The target is a bacterial DUF2750 domain-containing protein.

Target sequence: MPYRMNEKQFDAVLALDGFDRYDYFVSKSKVADWELLWGVKSDDGWLVPVASEEFDYFPLWPHPEYAQKIVDENFPGHRATEISLEELLEHWLPLFEKSQAKVAVFPDREWTFWCIEPQSLKEELLNEMARYL

Starting minibinder: ESKAERILRTGDYSLDEVQAEYLRLRAKIKAGTATERERSMAKRLLKIAEAMTRKAPRVVFLDDDNFGEETVVVR

The predicted pose of the binder on its target:
């Protein structure tokens, strides 16, 4: 079973506010070690909601259990789907930047999240990866 | 009048402005230098930021093979 969460850890991380979950995502979730992230996908493709300020955003989670449980409650009919860190950095984030989409980092059950520009996220992830070299 | 007070008074703001002011106040809260008023404003700014992103009835989709064509999902 590739991604099993301790129930206590799962609840504690979800109780953080949006910026603290963002910080967890970048610095504590082990994305740099595991090199995987999770979006959500249906038969229509990857979910990219539109915010009230009329920008597209792509939701990401550090673990499939978070993605799956939260999307089931907010946008049913989607599956947690892995994205390699390499794909994210080299393909997705540049695409989002060109498209003026933002990244919704780690939505919670209330669908709250810290929203960040793709290039800013790329820089922070690269900085975090450099700590492991 | 602080920028946070202006945002809360006028309602004329962007997500970037709200998030930047929230982070400024959050830093003061963590440092123990925030007033009760500043703590209250930080909570209100966070709720505003959340409301700015939750608008849900329209979504688009990204296709693996092509940049996604817009698909309206009615909730």
């Amino acid at each position: 079973m590739p991604y099993r969460m301790n129930e206590k850890q799962f609840d504690a991380v979800l109780a953080l506010d949006g910026f603290d979950r963002y910080d967890y995502f970048v610095s504590k979730s082990k994305v740099a070690d595991w090199e995987l992230l999770w979006g959500v996908k249906s038969d229509d493709g990857w979910l990219v909601p539109v915010a009230s300020e009329e920008f597209d955003y792509f939701p990401l989670w550090p673990h499939p259990e978070y993605a799956q449980k939260i999307v089931d409650e907010n946008f049913p009919g989607h599956r947690a789907t892995e994205i390699s860190l390499e794909e994210l950095l080299e393909h997705w984030l540049p695409l989002f930047e060109k498209s003026q989409a933002k990244v919704a980092v780690f939505p919670d059950r209330e669908w709250t999240f810290w929203c960040i520009e793709p290039q800013s996220l790329k820089e922070e992830l690269l900085n975090e990866m450099a700590r492991y070299l | 009048e602080s920028k946070a007070e202006r945002i809360l008074r006028t309602g004329d703001y962007s997500l970037d402005e709200v998030q930047a002011e929230y982070l400024r106040l959050r830093a003061k809260i963590k440092a123990g230098t925030a007033t009760e008023r500043e703590r209250s404003m930080a909570k209100r700014l966070l709720k505003i930021a959340e409301a700015m992103t939750r608008k849900a009835p329209r979504v688009v989709f990204l296709d693996d093979d092509n940049f996604g064509e817009e698909t309206v999902v009615v909730r």

All structures and binding outcomes here are computed, not measured.

The first variant is L23M+V60F+D64P. Binder L23 rests on target F19 and W114, V60 pairs its backbone with target V48, and D64 forms a salt bridge with target K41 and a hydrogen bond to target W46. With these mutations, binding is likely to be poorer. No reliable placement emerges, though proline cannot supply the aspartate's polar bonds and phenylalanine may crowd the strand.

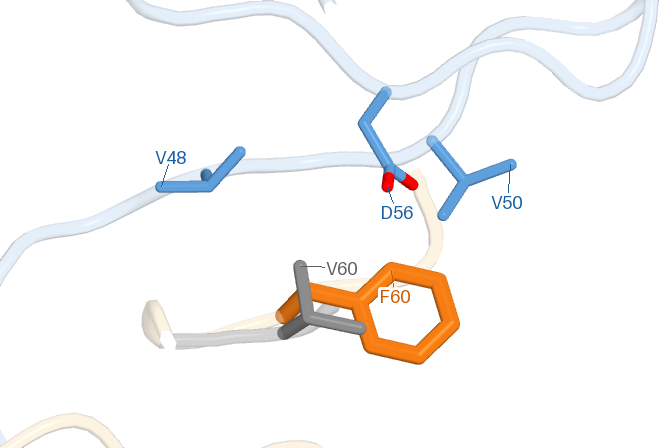
V60F beside target V48, V50 and D56, with the old side chain gray, the new one orange and target residues blue. In every panel, a dashed line is a polar contact in that particular model; the text follows the consensus of the predictions, so the two can differ.

In Y22E+L46M+E50S+R75M, binder Y22, L46 and E50 start against target W114, D17 and T112 respectively, while binder R75 grazes target F75. Carrying these mutations, the complex appears less stable than the working design, still the starting sequence. Its geometry is uncertain, but a carboxylate is plausibly a poor substitute for a ring against tryptophan.

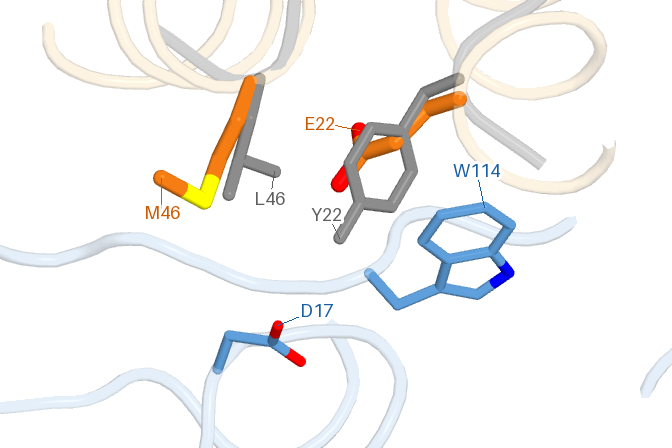
Y22E and L46M with target D17 and W114.

Here L15I+Q19E+M52R is examined. In the binder's second helix, L15 touches target F55 and C115, and Q19 lies on target W114; in the third, M52 contacts target S52 and E53. Predicted binding is greatly diminished. The model cannot place this variant with confidence, so the new charge beside the tryptophan is only one suspect.

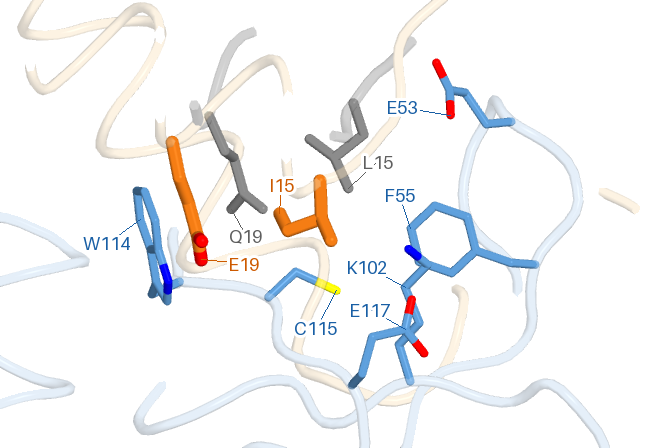
Q19E and L15I, laid onto the earlier design's pose, with target F55, W114 and C115.

Q19N+L23K+R58K alters two binder residues that cover target W114, along with R58, whose backbone pairs with target V50. If these mutations are made, binding is likely to be much poorer. There is no dependable structure, but shortening the glutamine and replacing leucine with a charge could both spoil the cover over the target's aromatic rings.

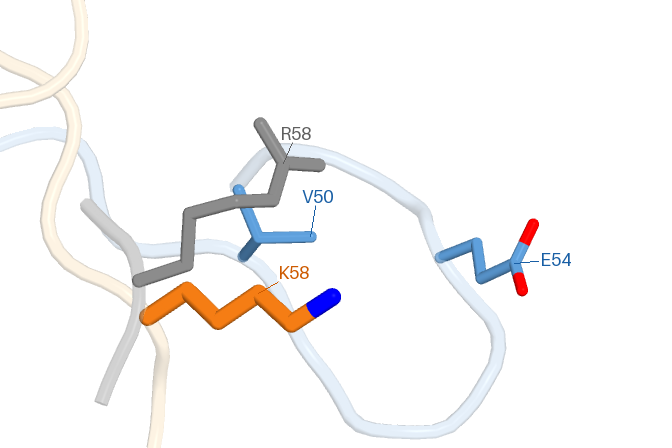
R58K with target V50 and E54.

Next comes R26I+E50Q+R58K+D64E. Binder R26 touches target F19 and forms a salt bridge with target D20, while E50, R58 and D64 meet target T112, V50 and K41 respectively. The resulting complex appears less stable than the working design. Its arrangement is unresolved, although isoleucine certainly cannot make the arginine's salt bridge.

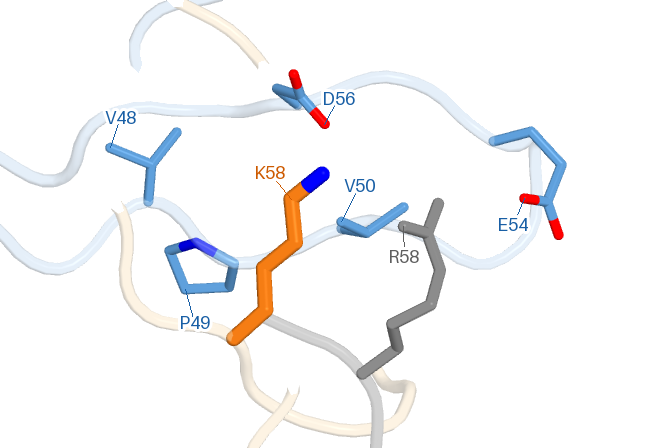
R58K, laid onto the earlier design's pose, with target V50, E54 and D56.

Consider Y22E+L23I+R54Y. Binder Y22 and L23 share target W114, and the loop residue R54 has no consistent partner. Predicted binding is diminished, again without a trustworthy placement. Both variants containing Y22E lose ground, which suggests, without isolating the cause, that this position needs its ring.

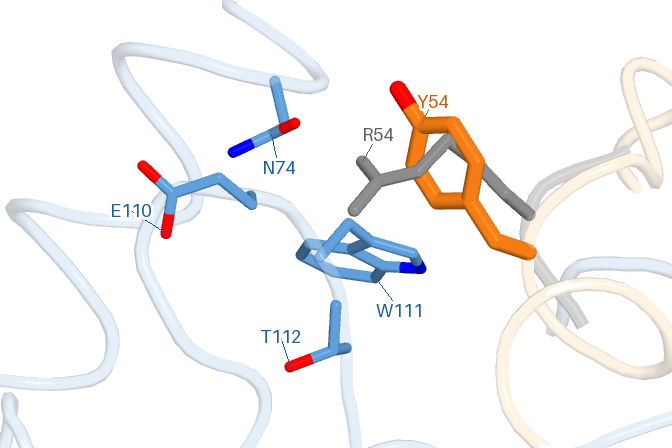
R54Y with target N74, E110, W111 and T112.

In K55P+A56K+V60S, binder K55 and A56 are loop residues that only brush target V50 and F75 respectively, and V60 is the strand residue paired with target V48. With these mutations, binding is likely to be much better, and this becomes the working design.

P55 now sits against target F75 and W111. K56 pairs its backbone with target V50, lies along target A51 and S52, and forms a salt bridge with target E54. S60 keeps the strand pairing. Proline offers aromatic rings a nonpolar surface and restricts the backbone, so it may hold the loop where lysine can engage, though the gain belongs to the three mutations together.

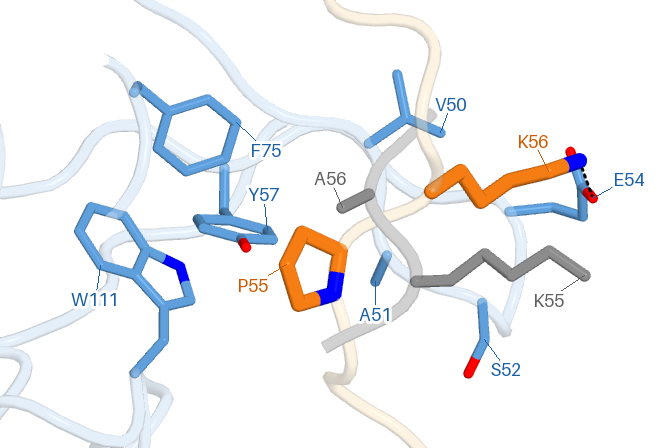
K55P and A56K with target V50, E54, F75 and W111.

R26K+R54P+F61R+F67P follows. Binder R26 meets target F19 and D20, and R54 now hydrogen-bonds to the backbones of target S52 and E110. Binder F61 lies on target D44 and L47, and F67 on target W92. Carrying these mutations, the complex appears far less stable, and no convincing arrangement is found. Proline lacks both an amide hydrogen and arginine's donor groups, so it could disrupt the bonds at position 54.

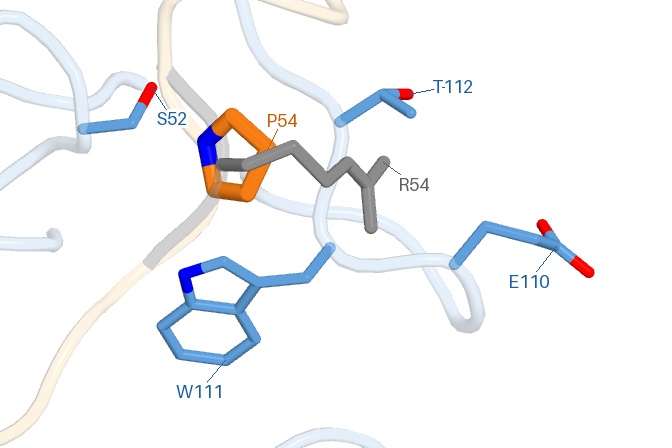
R54P with target S52, E110, W111 and T112.

Here D16S+Q19F+P55T is examined. Binder D16 pairs with target K102 near the like-charged E117, Q19 lies on target W114 and bonds to the backbone of target C115, and P55 touches target F75 and W111. Predicted binding is sharply diminished. The placement is unreliable, but the mutations remove a charge, a hydrogen-bonding amide and a loop restraint, any of which could matter.

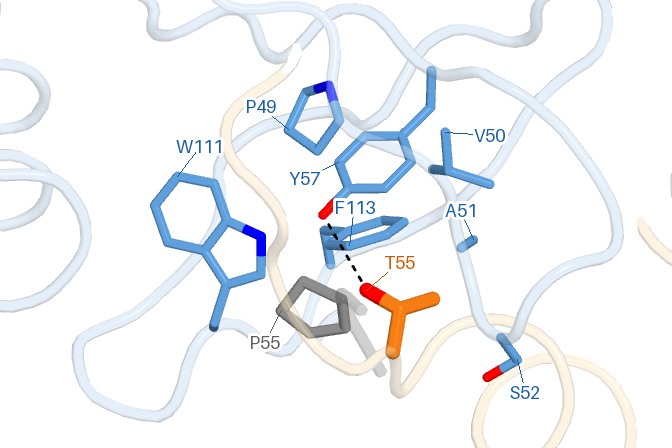
P55T with target P49, Y57, W111 and F113.

In L23M+E50D+R58H+S60L, binder L23 starts on target F19 and W114, E50 on target T112 and S60 on target V48, while R58 now just skims target V50. If these mutations are made, binding is likely to be comparable, so the working design stays. M23 and D50 keep the same partners, H58 remains peripheral, and L60 reaches target V50 and D56 as well. The preserved contacts probably explain the tolerance; the extra packing brings no evident net gain.

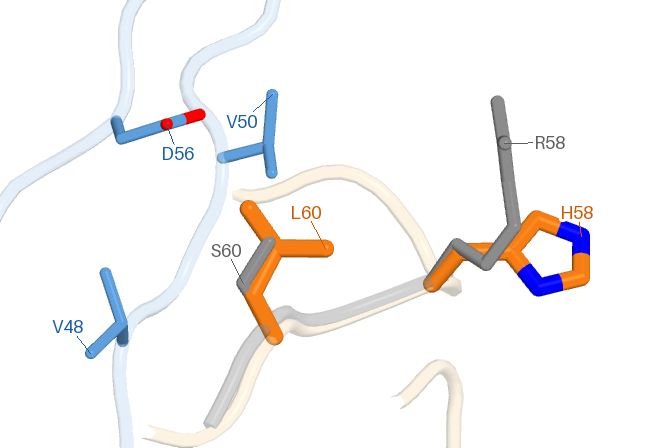
S60L and R58H with target V48, V50 and D56.

Now take T53K+S60I+F61L+E70D. Binder T53 touches target F113, S60 and F61 lie along target V48 and L47, and E70 forms a salt bridge with target K98. This complex appears far less stable than the working design. The shorter D70 loses its partner, and binder R54 loses its bond to target E110. Yet K53 adds a bond to the backbone of target F113, and I60 and L61 retain their contacts, so the size of the drop is only partly explained.

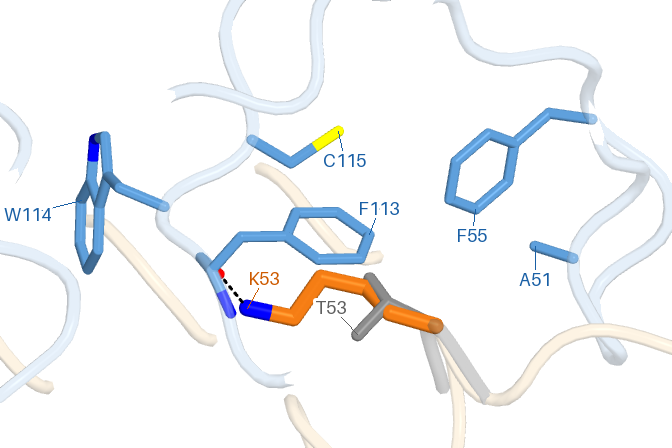
T53K with target A51, F55, F113 and W114.

E50Q+P55V+F61Y+F67A changes binder residues resting, in order, on target T112, F75 and W111, D44 and L47, and W92. Predicted binding is diminished by it. V55 adds contacts with target P49 and Y57, Y61 hydrogen-bonds to target H78, and the backbone of A67 bonds to target H91. However, binder A51 and M52 lose their bonds to target S52, and R54 its bond to target E110. Without proline, the loop may shift at its neighbors' expense.

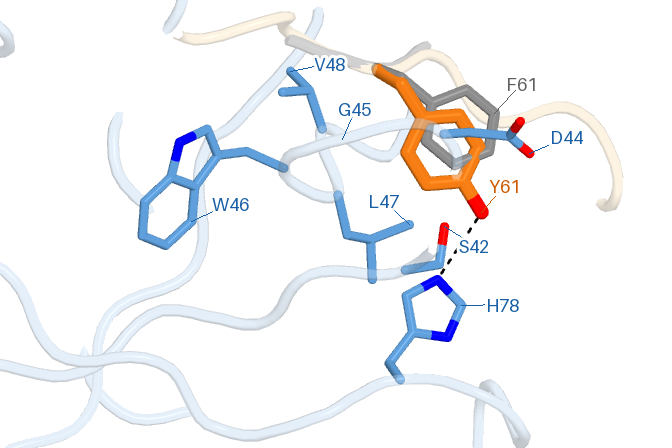
F61Y with target D44, G45, W46, L47 and H78.

In P57D+F61Y+L62V+F67P, binder P57 has no steady partner and F61 touches target D44 and L47. Binder L62 pairs with the backbone of target W46 and touches target W92 and L95, while F67 also meets target W92. With these mutations, binding is likely to be better, and all four are carried forward.

Y61 spreads over target G45 and W46 and offers its hydroxyl to target H78. V62, a good strand former, keeps the backbone pairing and touches target V48 and W92. D57 makes no steady contact, and P67 only grazes target L95. The tyrosine is an appealing explanation, but both F61Y and F67P have also appeared in losing variants, so context matters.

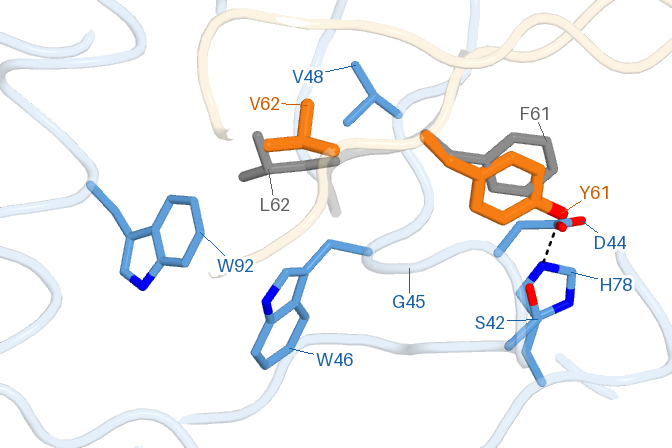
F61Y and L62V with target W46, V48, H78 and W92.

I7L+Y22F+E70I comes next. Binder I7 has no regular target contact, Y22 lies on target W114 and hydrogen-bonds to target D17, and E70 now sits near the like-charged target D56. Carrying these mutations, the complex appears more stable, and it becomes the working design. F22 touches both target F19 and W114, binder R26 gains a salt bridge with target D17, and I70 settles on target V48 and S99. L7 stays out of contact. Better nonpolar packing and relief of charge repulsion may both contribute.

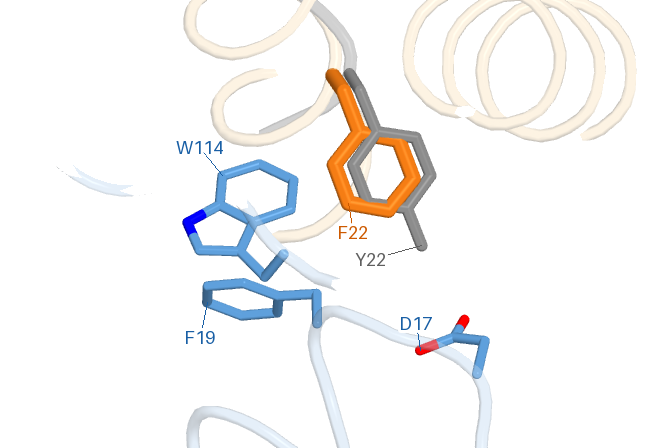
Y22F with target D17, F19 and W114.

Here T53S+K56E+Y61R+P67F is examined. Binder T53 touches target F113, K56 pairs with target E54, Y61 bonds to target H78, and the backbone of P67 bonds to target H91. Predicted binding is greatly diminished. S53 still touches target F113 and R61 bonds to target S42 and H78, but F67 loses contact. E56 keeps its backbone pairing while losing the salt bridge and much of its packing, and binder R58 also parts from target E54. Reversing a charge beside this acidic loop is a likely cause.

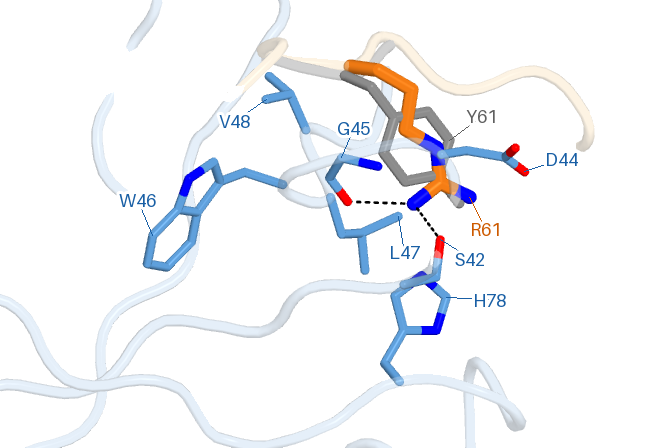
Y61R with target S42, D44, G45 and H78.

Y61R+V62L+P67F repeats two of those mutations, at the binder residues bonded to target H78 and H91, and changes V62, which touches target W46, W92 and L95. If it is made, binding is likely to be comparable, and the working design is retained. R61 again bonds to target S42 and H78, L62 keeps valine's partners, and F67 makes no steady contact. Unless V62L compensates, this points to T53S, K56E or both as the source of the previous loss.

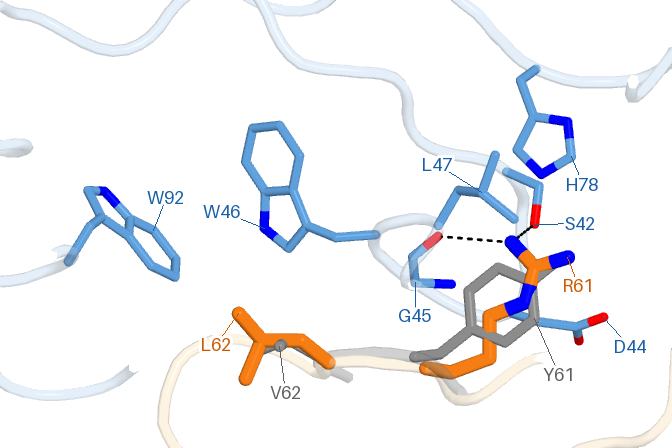
Y61R and V62L with target S42, W46, H78 and W92.

In E50D+R58L+I70K, binder E50 starts on target T112, R58 in a salt bridge with target E54, and I70 on target V48 and S99. The mutated complex appears as stable as the working design, which stays in place. D50 keeps its contact, L58 gives up the salt bridge, and K70 forms one with target D56. Gains and losses may cancel, with position 70 apparently able to use either packing or a complementary charge.

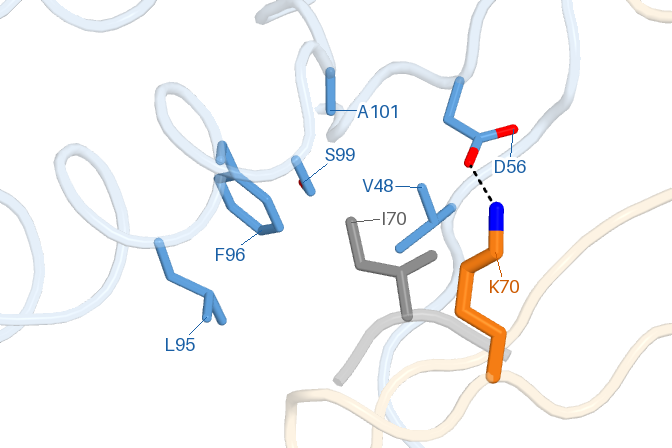
I70K with target V48, D56 and S99.

Consider L15N+S60F+E69D. Binder L15 touches target F55 and C115, S60 pairs with target V48 and hydrogen-bonds to target D56, and E69 skims target L95. Predicted binding is strongly diminished. N15 loses target C115, and D69 remains marginal. F60 keeps the backbone pairing but loses the bond to target D56, and binder I70 comes away from target V48. A polar group at a nonpolar site and a rigid ring crowding the strand are both plausible causes.

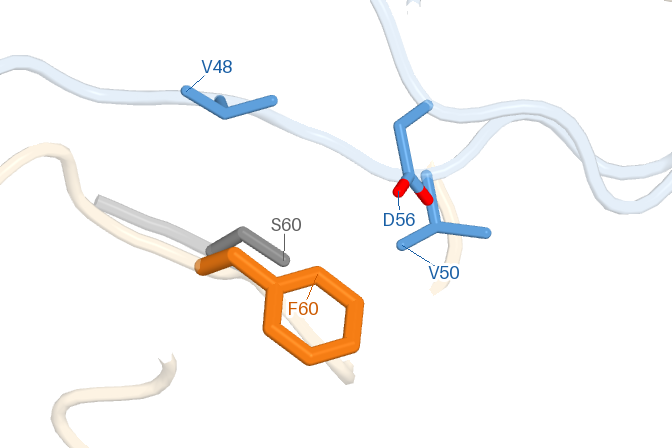
S60F with target V48, V50 and D56.

L15V+A51W+R54N again changes the binder leucine on target F55 and C115. Binder A51 and R54 both bond through their backbones to target S52, and R54 also reaches the backbones of target E110 and W111. With these mutations, binding is likely to be much poorer. The bonds to target S52 survive, but W51 adds nothing, N54 loses target E110 and W111, and V15 trades target C115 for K102. The shorter side chains at 15 and 54 probably lack the necessary reach.

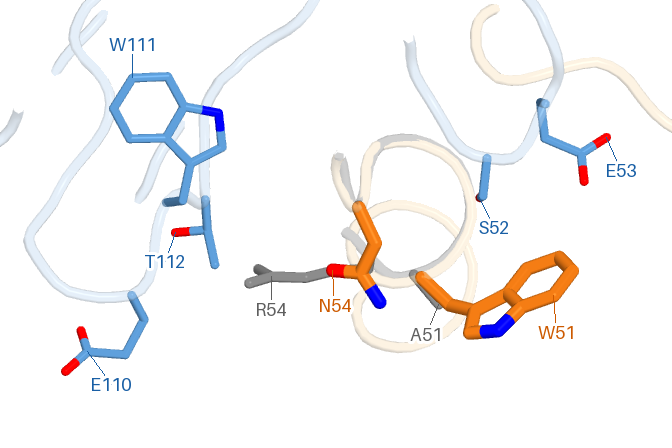
R54N and A51W with target S52, E110 and W111.

The best design overall combines K55P+A56K+V60S, P57D+F61Y+L62V+F67P and I7L+Y22F+E70I. It is predicted to bind far better than the start, with a confidently modelled interface.

Final minibinder: ESKAERLLRTGDYSLDEVQAEFLRLRAKIKAGTATERERSMAKRLLKIAEAMTRPKDRVSYVDDDNPGEITVVVR

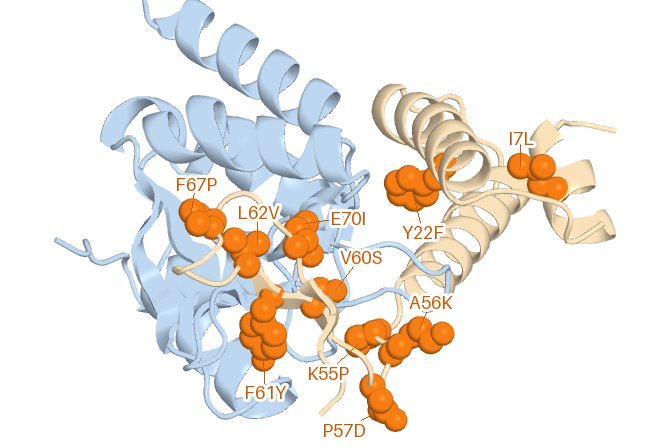
The whole final complex, with the target pale blue, the binder pale orange and side chains that differ from the start as orange spheres.

The predictions favor a binder that engages this target through helix, loop and strand, although no mutation was tested alone. The second helix should cover the target's aromatic residues, with leucine at binder 15 against target F55, and glutamine at 19, a ring at 22 and leucine or methionine at 23 around target W114. Every variant that replaces L15 or Q19 fares much worse. At the edges, binder D16 and R26 complement target K102 and target D17 and D20.

In the loop, the predictions favor binder R54 for its reach to the target backbone, P55 against target F75 and W111, and K56 beside target E54, with T53 retained just before them. The strand should keep its backbone pairing with target W46 and V48. Serine or leucine suits binder 60, tyrosine or arginine at 61 can bond to target H78, and valine or leucine at 62 fits against target W92. Isoleucine or lysine serves at 70, and position 58 is fairly permissive. The changes to avoid are charges against target W114, an acid at binder 56, phenylalanine at 60, and loop substitutions that add packing while sacrificing hydrogen bonds to the target.